Researcher: The target is a thioredoxin-dependent peroxiredoxin from a Saprospiraceae bacterium: MTTLKPGRKAPKFSATIQTGEQVKLEDYRGKKLILFFYPKDNTPTCTVEACNLRDNFSKLKKEGFQLLGVSPDSEKKHNNFINKFDLPFDLIADTDLKVIKAYKCWGLKKFMGREFEGVYRTTFVIDEEGKLELVITKVKSKDHTNQILELLAAV

The starting design is a 69-residue minibinder: QFSPEQRATIHRLMVLFLKAELDGSEEAKREFEELAKSSGLPESAKEYLFYKVFIAPADDPEFKEAYNQ

Folding the sequences together gives this model.
């Protein structure tokens, strides 16, 4: 699980999105950013999460949010995932795990007694000034937009 | 390749995994861990299940069936 806490500056990043364009955390100043980390494109659980965010994208934009996804998948895999599910947000191709590790979302996982390294599914809300406002380590993929908005309202 | 009993156990594990991951059900997570321990599934069945939940594409028919339960 990530050890990052609300109230601290979000880790800086400079990374490539699905278009080959470079993006930095500073590019998202002025609006809140939902930065969501997931293990792998086009898998059952990751697709449910992405599609929930897609289905609520207009609402999130109207409420002042930007969305940015992060996984180790390549730009090509991200383009395929975006096209297959009509995803309206950018995806960082974190193939060298720089952003994932900076946000402490990489580590040891277990499945049926077998250990492996992978991405911890995690969502951050970063405020307009680049500060961590919310950290969600137990993602409810089917209801993720409501989870984000309810947790923010309870602050 | 798997017996009918093994296939039923694999399917049940998929359902429990999806409830734990998608709904955040702590009860389903606990039931998954208990069944995984007691099942006696061979390593090939554990590898198959790993593929199905972490690697297989979202339109996999087995996922769709388990997702709807």
């Amino acid at each position: 699980m990530t050890t990052l806490k609300p109230g601290r500056k979000a880790p800086k990043f400079s990374a490539t999105i699905q278009t080959g364009e470079q993006v930095k955390l500073e590019d998202y100043r002025g609006k809140k950013l939902i930065l969501f980390f997931y293990p792998k494109d086009n898998t059952p659980t990751c697709t449910v999460e992405a599609c929930n965010l897609r289905d609520n994208f207009s609402k999130l934009k109207k409420e002042g949010f930007q969305l940015l996804g992060v996984s180790p998948d390549s730009e090509k895999k991200h383009n395929n995932f975006i096209n297959k599910f009509d995803l309206p947000f950018d995806l960082i191709a974190d193939t060298d795990l720089k952003v994932i590790k900076a946000y402490k979302c990489w580590g040891l996982k277990k499945f049926m007694g077998r250990e492996f390294e992978g991405v911890y599914r995690t969502t951050f809300v970063i405020d307009e000034e680049g500060k961590l406002e919310l950290v969600i380590t137990k993602v409810k993929s089917k209801d993720h937009t409501n989870q984000i908005l309810e947790l923010l309202a309870a602050v | 390749q798997f017996s009918p009993e093994q296939r039923a156990t694999i399917h049940r594990l998929m359902v429990l995994f999806l409830k734990a991951e998608l709904d955040g059900s702590e009860e389903a997570k606990r039931e998954f861990e208990e069944l995984a321990k007691s099942s006696g599934l061979p390593e090939s069945a554990k590898e198959y299940l790993f593929y199905k939940v972490f690697i297989a594409p979202a339109d996999d028919p087995e996922f769709k069936e388990a997702y709807n339960q």

Where does it sit?

Modeller: Binder helices 1 to 3 meet a hydrophobic patch formed by the target's Phe111, Met112 and Phe116. The end of helix 1, the loop after helix 3, and helix 4 contact the target's stretch from Asn42 to Val48, with its Lys142 nearby. All structures here are computed, and every effect on binding is judged from them rather than measured.

Researcher: Assume L22Q and L49I are introduced. Is binding predicted to drop?

Modeller: No, it's predicted to rise, and this becomes the working design. In helix 1, Gln22 keeps leucine's packing on target Thr45 and Val48, adding a hydrogen bond to Thr45 and a backbone one to Lys142. Binder Glu21 and Tyr67 gain hydrogen bonds to Thr45 and Lys142, respectively. Ile49, in helix 3, packs on target Phe111 and Met112 as leucine does. The polar network plausibly helps, though neither mutation is isolated.

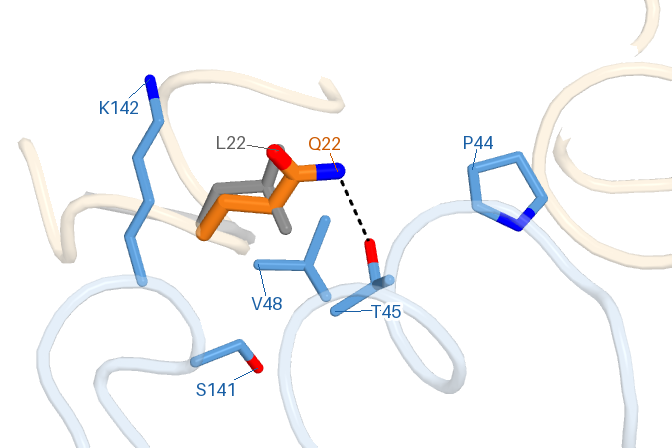
L22Q near target Thr45, Val48 and Lys142, with the old side chain gray, the new one orange and target residues blue. Here and below, any dashes link polar atoms that lie close in one sampled model; the discussion ignores those that don't recur across predictions.

Researcher: Suppose someone swaps in E43Q and I55M. Is that an upgrade?

Modeller: No, the prediction is a wash, so the working design stays. Both lie in helix 3. Binder position 43 has no lasting contact either way. Met55 rests against target Lys40, which isoleucine only grazes, without evident benefit.

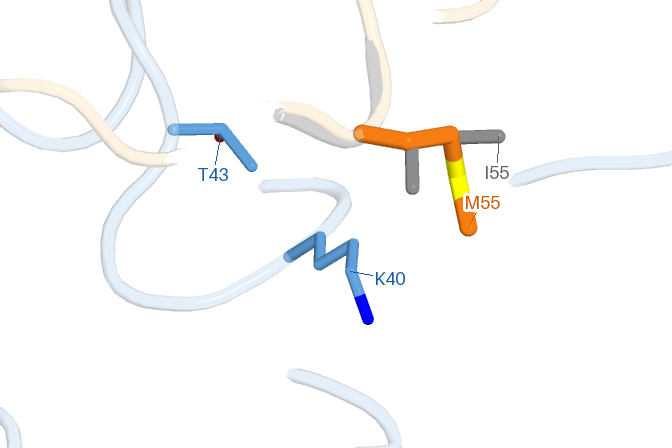
I55M beside target Lys40 and Thr43.

Researcher: What do F17I, Q22N and A56V do to the interaction?

Modeller: They loosen it sharply in the prediction and are dropped. No reliable pose emerges, so the new contacts are unknown. Isoleucine removes helix 1's ring against target Phe111, asparagine may be too short for glutamine's bond to target Thr45, and valine enlarges a loop residue close to target Pro44. Any could contribute.

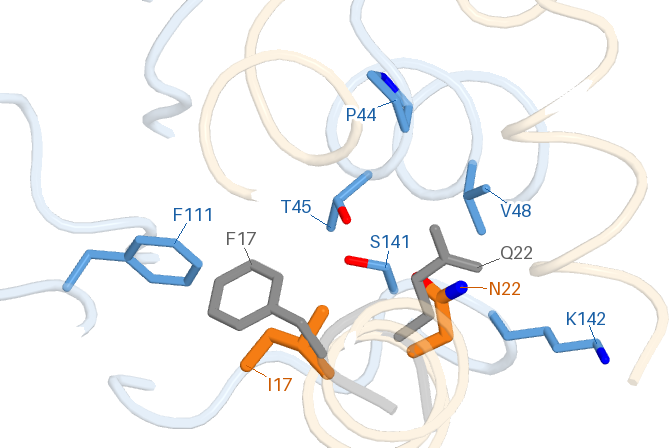
Q22N and F17I with target Thr45, Val48, Phe111 and Lys142.

Researcher: Would K46L, I55Y and Y67D count as affinity-maturing?

Modeller: No, they erode predicted affinity and are not kept. In helix 3, Leu46 packs on target Met112 as lysine does, and Tyr55 reaches target Lys40. In helix 4, Asp67 loses tyrosine's hydrogen bond to target Lys142. That is the visible loss, but it need not be the cause.

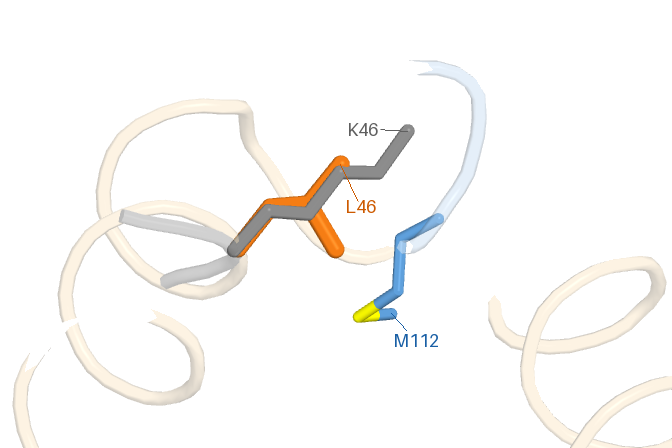
K46L beside target Met112.

Researcher: Could F17M, E21D and F54L give a tighter hold?

Modeller: No, the modelled hold is far looser, so we discard them. Met17 still meets target Phe111, but Leu54 in helix 3 gives up the ring's packing on target Phe111 and Phe116. Asp21 keeps its bond to target Thr45 and adds a salt bridge to Arg121, while binder Gln22 loses its Thr45 and Lys142 hydrogen bonds and Val48 packing. The new bridge apparently cannot offset these losses.

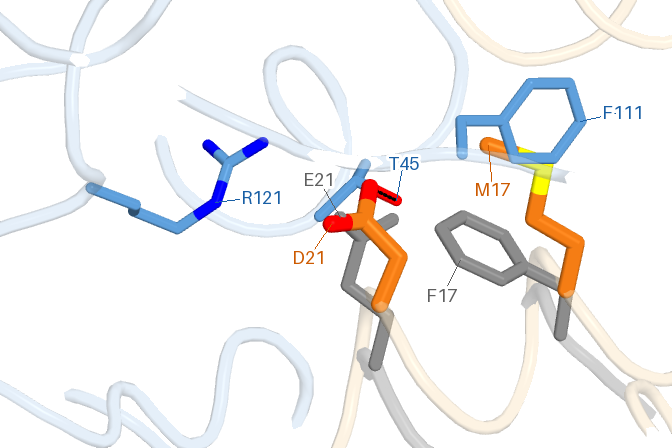
E21D and F17M with target Thr45, Phe111 and Arg121.

Researcher: Assume Y67R and Q69E go in. Does predicted binding drop?

Modeller: No, it stays level, and the working design stands. Arg67 loses the hydrogen bond to target Lys142 and only brushes Pro44 and Val48. The binder's last residue makes no stable contact in either form. Tyrosine's bond therefore looks dispensable.

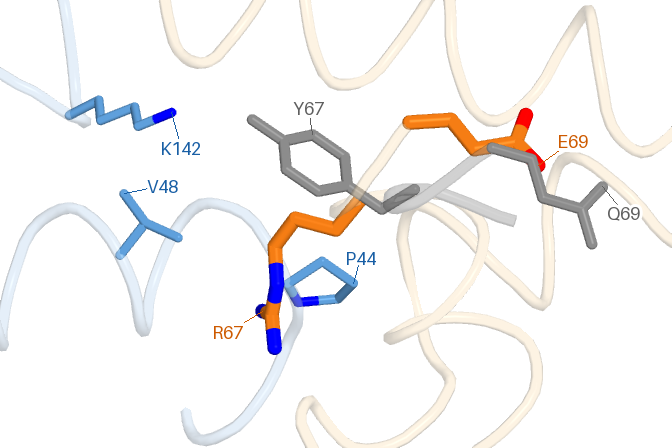
Y67R and Q69E with target Pro44, Val48 and Lys142.

Researcher: Suppose we try F17M, E21Q and I49L. An upgrade?

Modeller: No, a large predicted downgrade, which we leave behind. All three keep their partners: Met17 target Phe111, Gln21 target Thr45, and Leu49 target Phe111 and Met112. Binder Val53 slips off Phe111, hinting at a poorer fit, but the contacts hardly explain so large a fall.

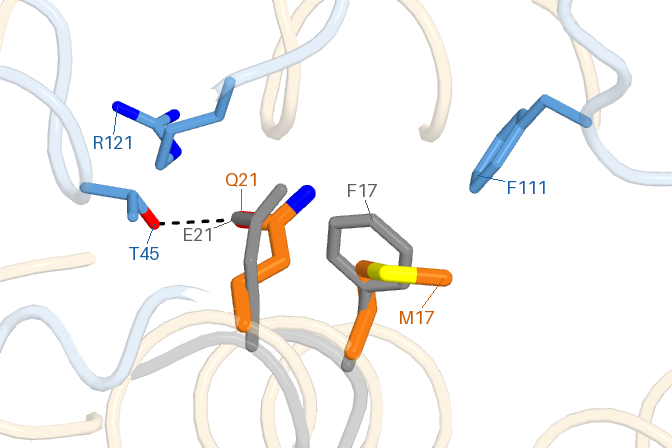
E21Q and F17M with target Thr45, Phe111 and Arg121.

Researcher: Say what F50E and V53I do to the interaction.

Modeller: They are predicted to loosen it and are set aside. In helix 3, Ile53 keeps valine's contact with target Phe111. Glu50 also touches Phe111 and forms a salt bridge with target Arg114, but both it and binder Phe54 lose target Phe116. A charge probably suits this greasy surface poorly.

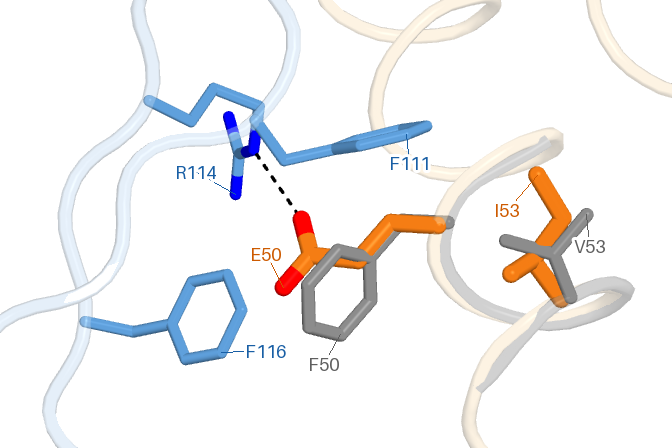
F50E and V53I with target Phe111, Arg114 and Phe116.

Researcher: Would E21P and A56S mature affinity?

Modeller: No, computed affinity falls steeply, with no trustworthy pose, and neither is kept. Proline cannot make glutamate's side-chain hydrogen bond to target Thr45 and may distort helix 1. Serine replaces a loop alanine that only skims target Asn42 to Pro44. Proline is the likelier cause, though that is inference.

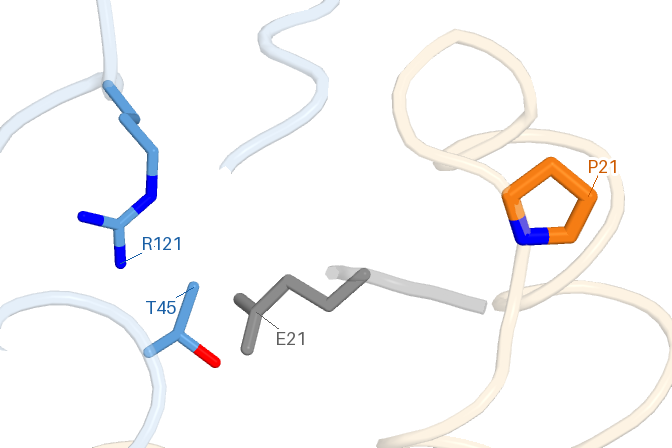
E21P, laid onto the earlier design's pose, with target Thr45 and Arg121.

Researcher: Could T9I and Y67Q tighten the hold?

Modeller: No, the predicted hold is similar, so we keep the working design. Position 9, in helix 1, has no steady contact before or after. Gln67 drops the bond to target Lys142, while binder Gln22 gains packing there. Again, tyrosine seems unnecessary.

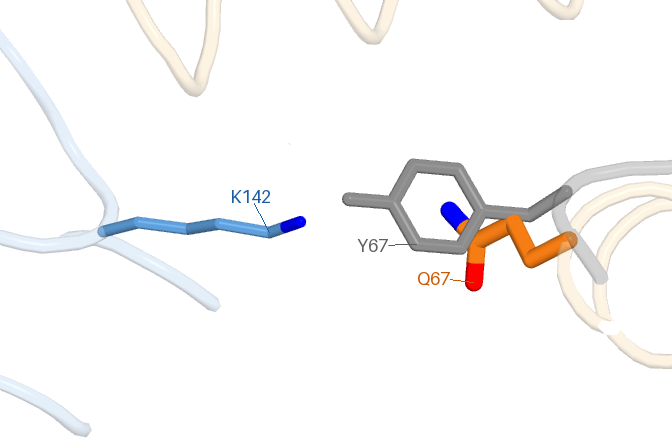
Y67Q near target Lys142.

Researcher: Assume D23E and Y67M are introduced. Is a drop predicted?

Modeller: No, a rise, and this is the new working design. At the end of helix 1, Asp23 only grazes target Lys140 and Lys142, whereas the longer Glu23 forms a salt bridge with Lys142. Met67 gives up tyrosine's bond and makes no lasting contact. Glutamate's reach is the likely explanation, though the mutations come together.

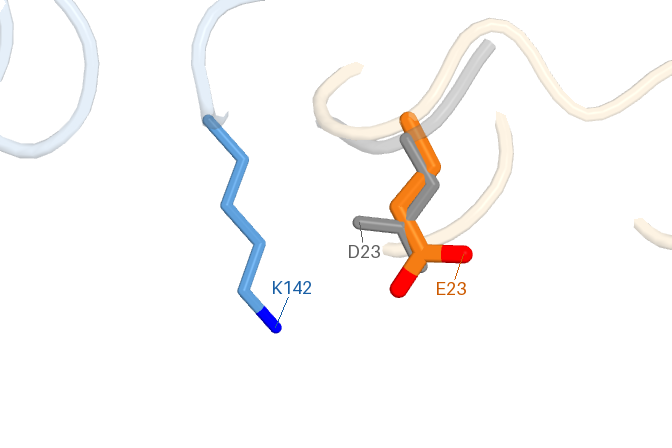
D23E beside target Lys142.

Researcher: Suppose E26M, F32M and P57K are swapped in. Is binding upgraded?

Modeller: No, the models show a severe downgrade, so they go. In helix 2, position 26 still lacks stable contact, and Met32 loses phenylalanine's packing on target Phe111 and Met112. Lys57 leans more on target Asn42 than proline does, while binder Leu18 leaves target Pro44. Losing the ring may hurt, as may freeing a loop that proline stiffens.

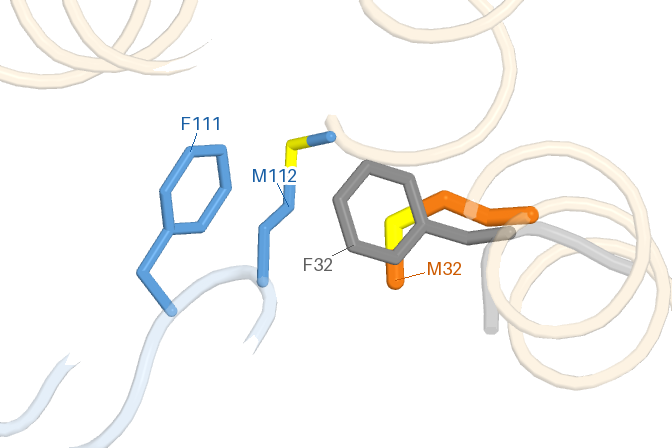
F32M with target Phe111 and Met112.

Researcher: What do T9I, I55M and F63I do to the interaction?

Modeller: They tighten it in the prediction, giving a new working design. Ile9 makes no steady contact, Met55 settles against target Lys40, and Ile63 in helix 4 replaces the ring on target Pro44. Binder Gln22 gains packing on target Ser141, while Leu18 loses Pro44. T9I and I55M each appear in earlier level designs, which points toward F63I or the combination, without settling it.

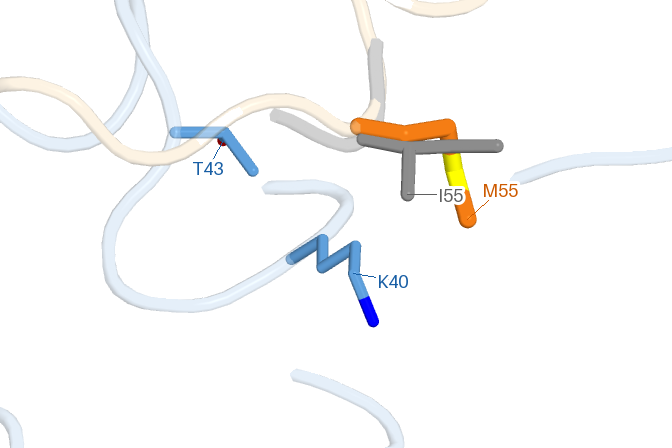
I55M next to target Lys40 and Thr43.

Researcher: Are F17M, I49V and M55H affinity-maturing?

Modeller: No, expected affinity erodes, and they are dropped. Met17 and Val49 keep their hydrophobic partners, and His55 trades packing on target Lys40 for a hydrogen bond. However, binder Val53 loses target Phe111, Glu21 its bond to Thr45, and Gln22 its packing on Ser141. Every design replacing Phe17 fares worse, suggesting the ring matters, though it never changes alone.

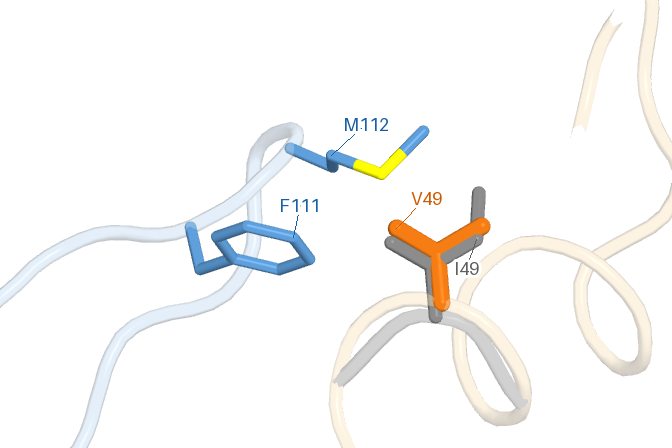
I49V with target Phe111 and Met112.

Researcher: Could E26D and F50M give a tighter hold?

Modeller: No, the computed hold stays similar, and the working design is unchanged. Asp26 loses only a glancing contact with target Lys138. Met50 preserves packing on target Phe111 and Phe116, and binder Glu43 gains a salt bridge to target Arg114. Set against Glu50, this suggests the position needs hydrophobic bulk but not necessarily a ring.

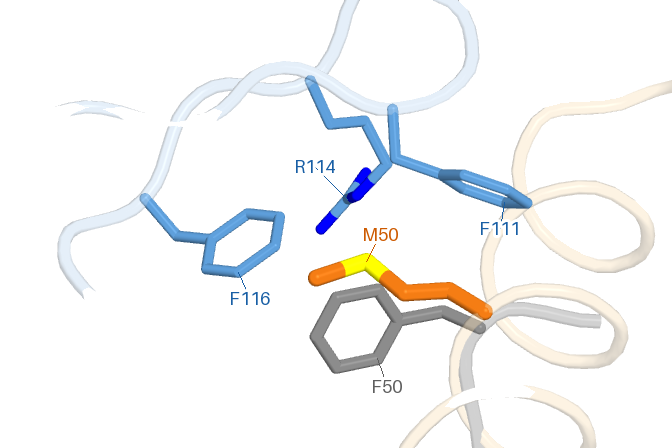
F50M with target Phe111, Arg114 and Phe116.

Researcher: Assume L18K and I63V go in. Does binding drop?

Modeller: Yes, it's predicted to drop heavily, so neither stays. In helix 1, Leu18 lightly touches target Pro44 and Thr45, whereas Lys18 puts a positive charge near target Lys142, where repulsion is plausible. The smaller Val63 still packs on Pro44, but binder Ala36 loses target Met112.

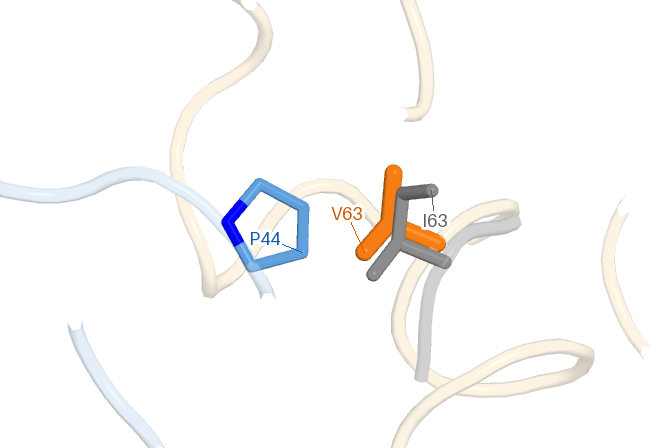
I63V beside target Pro44.

Researcher: Suppose someone swaps in E23Q and A58L. Is that an upgrade?

Modeller: No, a predicted downgrade, and they are not adopted. Neutral Gln23 loses the salt bridge to target Lys142. In the loop, Leu58 keeps packing on target Thr47 and adds Pro44, but loses alanine's backbone hydrogen bond to Asn42, perhaps because its bulk shifts the loop. Either loss could matter.

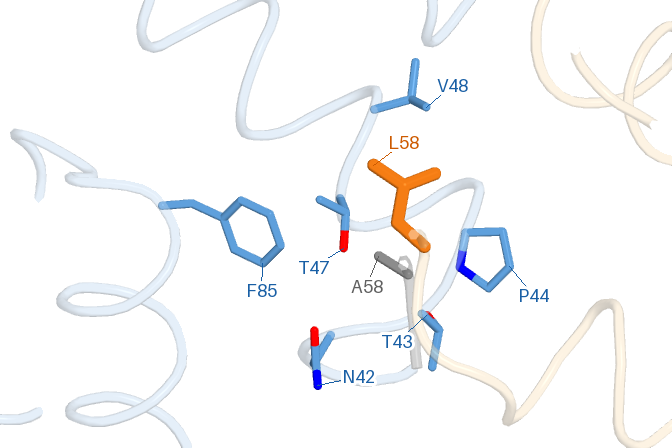
A58L with target Asn42, Pro44 and Thr47.

Researcher: Which design is best overall?

Modeller: The working design carrying T9I, L22Q, D23E, L49I, I55M, F63I and Y67M. It has a confident modelled interface and is predicted to bind far better than the start: QFSPEQRAIIHRLMVLFLKAEQEGSEEAKREFEELAKSSGLPESAKEYIFYKVFMAPADDPEIKEAMNQ

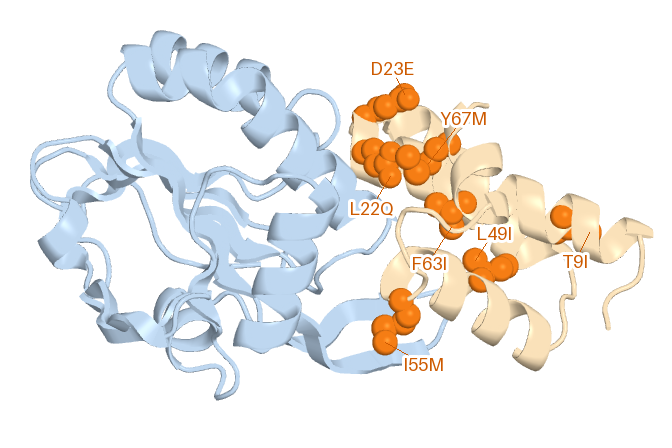
The whole final complex, with the target pale blue, the binder pale orange and side chains that differ from the start as orange spheres.

Researcher: So what does this target want from a binder?

Modeller: The predictions favor hydrophobic cover for the target's Phe111, Met112 and Phe116: binder rings at 17, 32 and 54, supported by Ile49, Val53 and phenylalanine or methionine at 50. They favor binder Glu21 and Gln22 hydrogen bonding to target Thr45, and Glu23 reaching target Lys142. Small Ala58 suits the backbone bond to target Asn42, and Ile63 covers Pro44. At the edges, binder Glu47 and Asp59 pair with target Arg114 and Lys84, while binder position 67 tolerates several side chains.

They disfavor trimming those three rings, a charge at 50, lysine at 18, proline at 21, and bulk at 58. Because the mutations come in groups, each preference remains an inference.